User: One target leucine touches three different binder side chains. What surrounds it?

The target is a TraR/DksA family transcriptional regulator from Bacteroidota: MKEAEIRERFKAAIAKTQKRIIQYEALSGPVAPDNAIGRVSRMDAINNKGVTDAALRKAKEQLQGLERNLEKIGSSEFGVCMQCKKTIPIERILLAPESSFCVNCAR

The starting minibinder is: SVIEVLRFELEAVKRISSLEEAVSAQVNYEDISDYLEDAYENPNKTEAGQALFGDKTEDDLKEIKRLLKEIKKVIKKKLKKFLQ

Modelled complex:
Amino acid sequence: MKEAEIRERFKAAIAKTQKRIIQYEALSGPVAPDNAIGRVSRMDAINNKGVTDAALRKAKEQLQGLERNLEKIGSSEFGVCMQCKKTIPIERILLAPESSFCVNCAR
Amino acid sequence: SVIEVLRFELEAVKRISSLEEAVSAQVNYEDISDYLEDAYENPNKTEAGQALFGDKTEDDLKEIKRLLKEIKKVIKKKLKKFLQ
């Protein structure tokens, strides 16, 4: 697979993840503004905030992983499992571009 | 292979034991599912489509769809459990 297409995969994933972070930050409070649809109980608002905060944390972690791996494209470090040092198959790189581990070493 | 990656993901979601893990899995599933759907719809326009699906049989495609369904189902169960 050409390096340019791998870069496009990473750039697209980064853009998607940045958009997701913006969306989660907009939703991260328990506030139900007047234009909100439906009713949210106090317990539901707390639960929704917990979900949103976890999703935001995950998205930020994914962004960091994507950026680190994007910087490696074109170098000998790209697509090498950080634990076992074996080559990560292209399918894993495309489906989990934020990961630095092969499926055997990932948790 | 795609099937190997999805089998790994299925086993990972079965081990989810917290809300944070379930939310993380949902985000990850959405990214994987969206990417696979885009690559499948445009396989002859990108090298990614060829790398992922170019040599897949009809049985392979059926297995990929099955694995995606199972992953989604397990994540839904986990989210429902931890949001009670």

Advisor: That is target L95, which meets binder V5, Y35 and L36. Elsewhere, acidic residues on binder helix 2 pair with target K16, R20 and R57. All structures and binding effects here are computed, not measured.

User: True or false: P to R at binder position 43, a helix 2 site without steady target contact, strengthens binding.

Advisor: True, predicted binding improves, and this mutant becomes the running best. The arginine finds no lasting partner either, so contacts don't explain the gain.

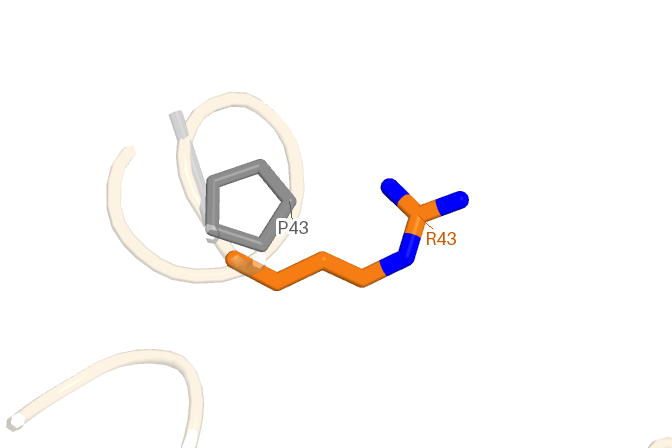
P to R at position 43, old side chain gray and new orange, with no target residue (blue elsewhere) near enough to draw. The close-ups each come from a single predicted structure, whose polar contacts are dashed; only those that persist from model to model count as bonds in the text.

User: Are V to I at position 5 and V to A at position 13 expected to increase affinity? In the running best, V5 touches target R92 and L95; V13 has no steady partner.

Advisor: Yes, an increase is expected, and both carry forward. I5 also reaches target E91, and binder A48 picks up target L94. Isoleucine may fit more fully, but neither substitution can take sole credit.

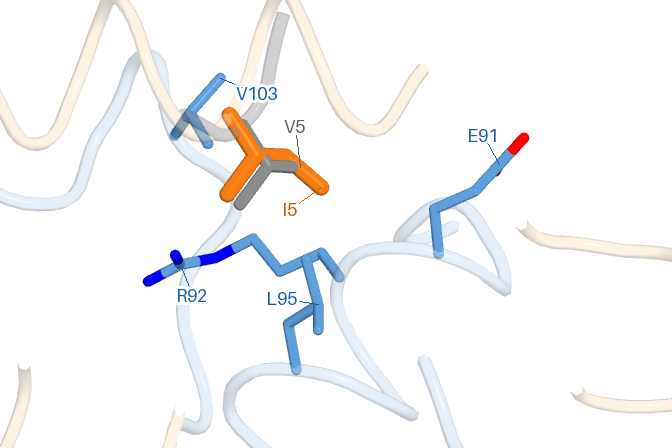
V to I at position 5, with target E91, R92 and L95.

User: Would F to E at position 8 with I to V at position 32 make the binder better? F8 rests on target V103 and A106; I32 grazes target L95.

Advisor: Probably not; it looks unchanged, so neither is kept. E8 retains target V103 and forms a salt bridge with R107, perhaps offsetting lost packing. V32 still grazes target L95.

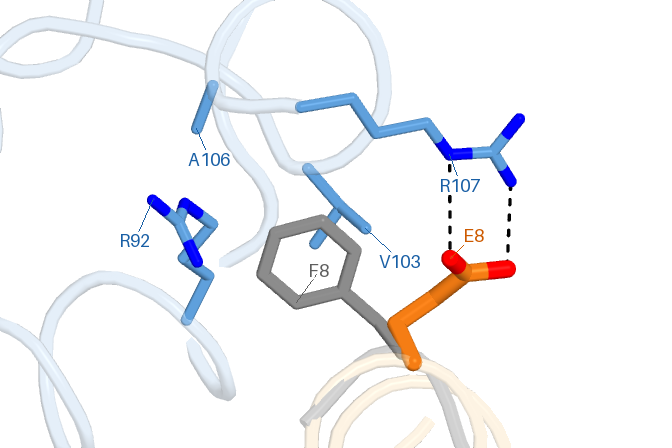
F to E at position 8, with target V103, A106 and R107.

User: True or false: L to V at position 19 with A to L at position 48 strengthens binding. L19 touches target V51, and A48 target M1 and L94.

Advisor: False; predicted binding gets weaker. V19 hardly reaches target V51, L48 trades target M1 for K2, E5 and I6, and binder D31 loses its hydrogen bond to target Q62. Either substitution could be responsible.

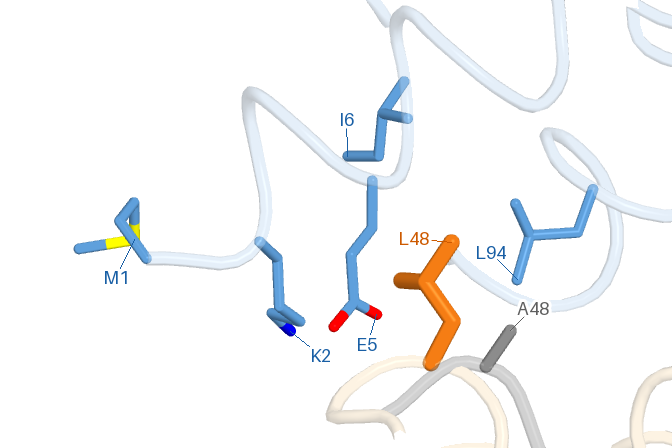
A to L at position 48, with target M1, K2, E5, I6 and L94.

User: Is L to V at position 83, a loop residue lying against target V51, expected to increase affinity?

Advisor: No; no change is expected. Valine only brushes that partner, suggesting the contact contributes little.

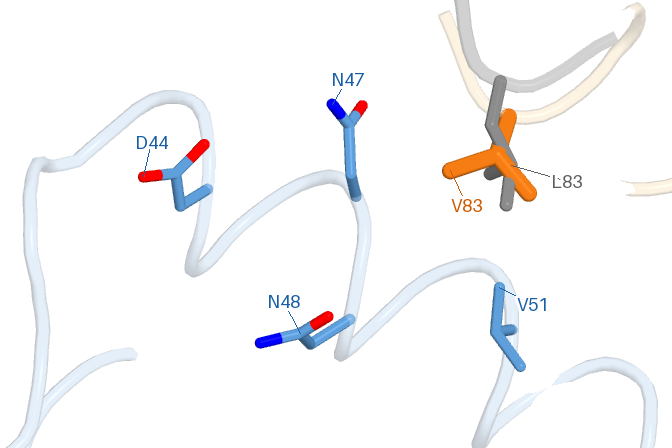
L to V at position 83, with target N47 and V51.

User: Would E to F at position 47 help? This helix 3 glutamate touches target M1, K2 and the like-charged E5, and hydrogen-bonds to the K2 backbone.

Advisor: Probably not; it looks worse. The ring meets target K2, I6 and I90, but the bond to K2 disappears, as does packing on target M1. The new nonpolar contacts apparently don't compensate.

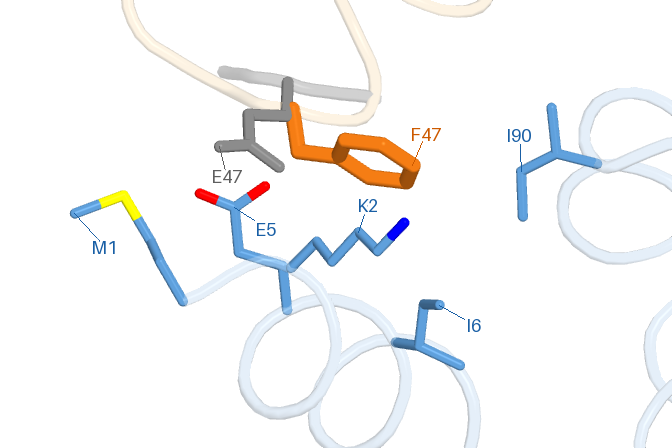
E to F at position 47, with target K2, I6 and I90.

User: True or false: I to H at position 5 with A to Q at position 48 strengthens binding. I5 contacts target E91, R92 and L95; A48 contacts target M1 and L94.

Advisor: False; predicted binding is essentially unchanged. H5 gives up target E91 but hydrogen-bonds to R92, possibly an even trade. Q48 keeps both of alanine's partners.

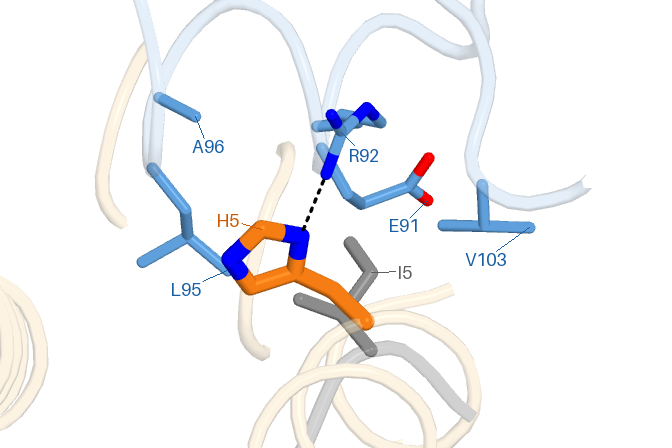
I to H at position 5, with target E91, R92 and L95.

User: Is E to D at position 47 expected to increase affinity? It shortens the side chain beside target M1, K2 and E5.

Advisor: No; no change is expected. D47 keeps target M1 and E5 without the hydrogen bond to K2. That bond therefore seems dispensable, and phenylalanine may have suffered instead from its bulk or lack of charge.

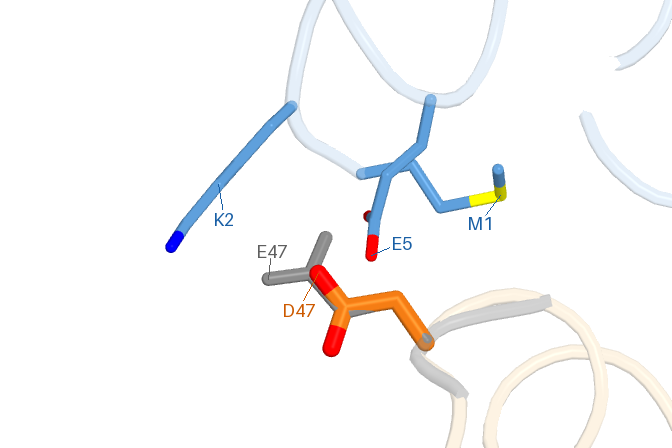
E to D at position 47, with target M1, K2 and E5.

User: Would V to R at position 23 with L to S at position 52 improve the binder? V23 sits against target V51, A54 and A55, and L52 against target E91 and L94.

Advisor: Probably not; this mutant looks far worse. R23 keeps its neighbours and hydrogen-bonds to target Y24, but S52 has no stable contact, and binder A48 loses target M1 and L94. A charge on a nonpolar patch, a loosened helix 3, or both could explain it.

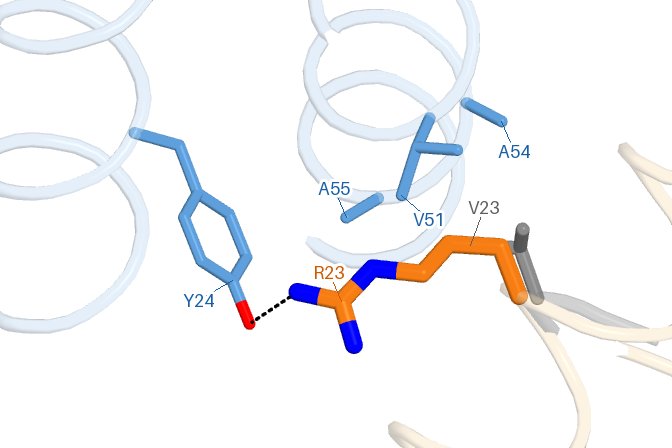
V to R at position 23, with target Y24, V51, A54 and A55.

User: True or false: L to N at position 52 alone, against target E91 and L94, strengthens binding.

Advisor: False; modelled binding gets weaker. Asparagine only skims those residues, and binder A48 again loses both partners. Leucine's nonpolar bulk probably holds helix 3 against the target.

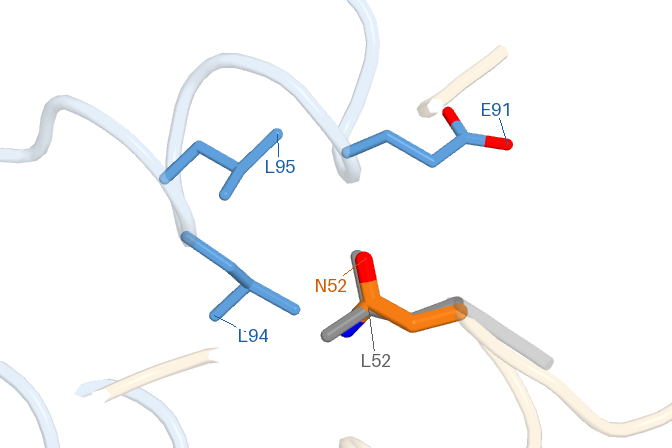
L to N at position 52, with target E91, L94 and L95.

User: Are L to Y at position 19 and E to F at position 30 expected to increase affinity? L19 contacts target V51; E30 just reaches target K16.

Advisor: No; no change is expected. Y19 keeps target V51, F30 finds no steady partner, and binder V23 and S24 lose some packing. The rings seem to offer no net benefit.

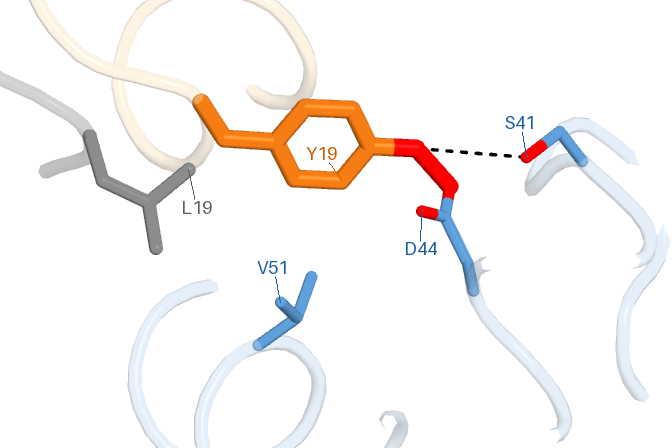
L to Y at position 19, with target S41, D44 and V51.

User: Would E to K at position 9 with Y to F at position 35 make a better binder? E9 grazes target R92; Y35 lies against target R9, L94 and L95.

Advisor: Probably not; it looks much worse. F35 keeps those partners, K9 has none, and binder V23, V27 and D31 lose contacts along helix 2. The lysine may be repelled by target R92, or the tyrosine hydroxyl may matter; this mutant cannot separate the two.

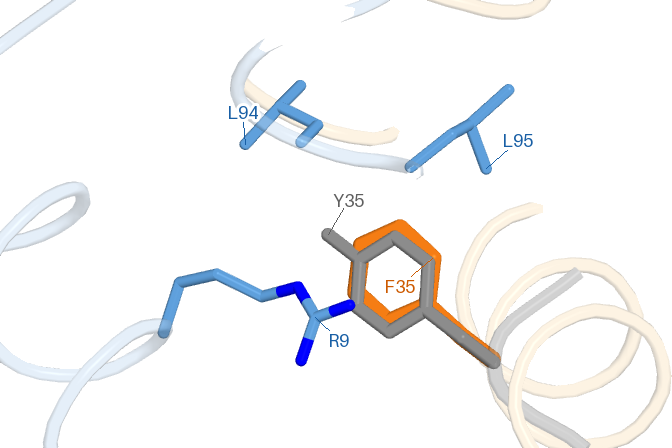
Y to F at position 35, with target R9, L94 and L95.

User: True or false: A to I at position 48 with L to V at position 83 strengthens binding. A48 touches target M1 and L94, and L83 target V51.

Advisor: False; computed binding gets weaker. I48 keeps both partners, V83 only brushes target V51, and binder E47 loses target M1. Since V83 alone looks neutral, isoleucine is the likelier cause. Glutamine seems tolerated there, so branched, nonpolar bulk may matter more than size alone.

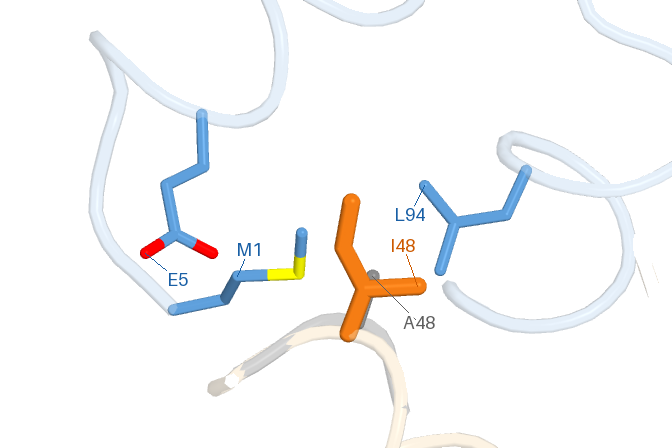
A to I at position 48, with target M1, E5 and L94.

User: Is I to A at position 16, a loop site with no lasting target contact, expected to increase affinity?

Advisor: Yes, an increase is expected, making this the running best. A16 has no steady partner either, but binder V2 and L52 gain target L95, and binder N28 hydrogen-bonds to target K58, while binder V27 loses target R20. A smaller loop residue may let the helices settle differently.

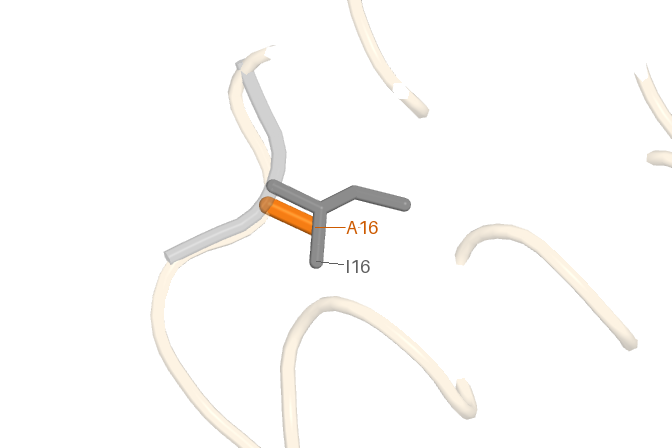
I to A at position 16, with no target residue near enough to draw.

User: Would F to V at position 8, removing the ring from target V103 and A106, improve things?

Advisor: Probably not; it looks unchanged. V8 touches target V103 and R107. As with glutamate, the result suggests the ring is optional.

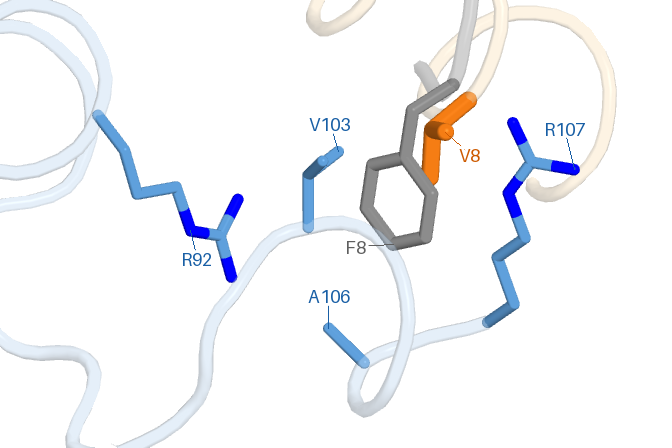
F to V at position 8, with target V103, A106 and R107.

User: True or false: I to V at position 5 with A to E at position 51 strengthens binding. I5 contacts target E91, R92 and L95; A51 skims target I90, E91 and L94.

Advisor: False; predicted binding is essentially unchanged. E51 meets target M1 and I90, while V5 drops target E91 and binder A48, L52 and L83 shed some packing. Gains and losses may cancel.

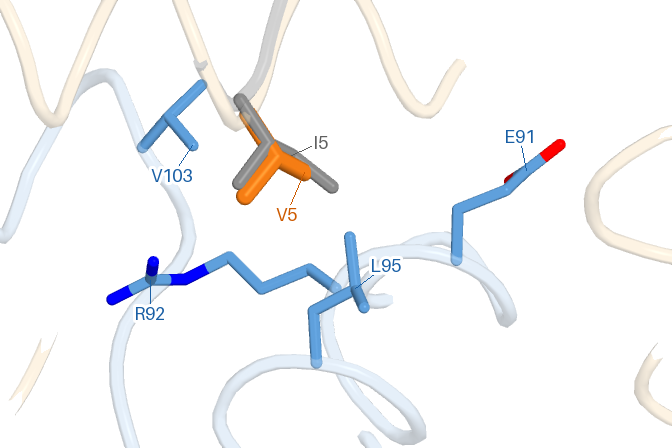
I to V at position 5, with target E91, R92 and L95.

User: Which mutant ranks highest overall?

Advisor: The one combining V to I at position 5, V to A at position 13, I to A at position 16 and P to R at position 43: SVIEILRFELEAAKRASSLEEAVSAQVNYEDISDYLEDAYENRNKTEAGQALFGDKTEDDLKEIKRLLKEIKKVIKKKLKKFLQ

It is predicted to bind far better than the start, with a confidently modelled interface.

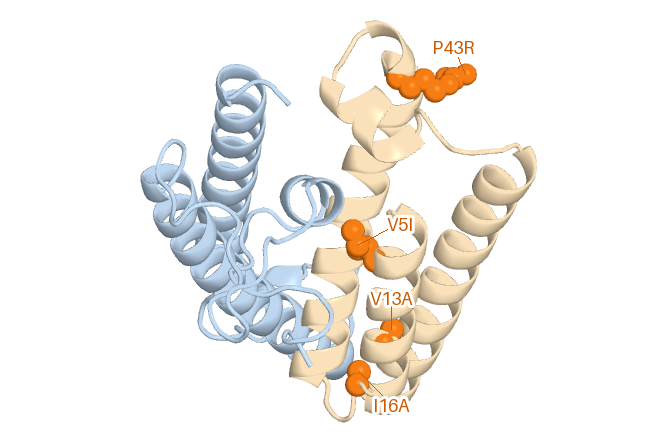
The whole complex, target pale blue and binder pale orange, with side chains that differ from the start as orange spheres.

User: What does this target want from a binder?

Advisor: The predictions favor nonpolar packing around target L94 and L95, supplied by binder V2, I5, I32, Y35, L36, A48 and L52, with the clearest evidence for leucine at 52. On helix 2, binder V23 covers target V51, A54 and A55, while binder E20, D31 and D34 pair with the target's basic residues, though no mutant tests those salt bridges.

They also favor an acidic residue at binder position 47 and, away from direct contact, alanine at 16 and arginine at 43. Positions 5, 8 and 83 look tolerant. They disfavor small polar residues at 52, phenylalanine at 47 and probably leucine or isoleucine at 48. Arginine at 23, lysine at 9 and phenylalanine at 35 are suspect, but appear only in paired substitutions.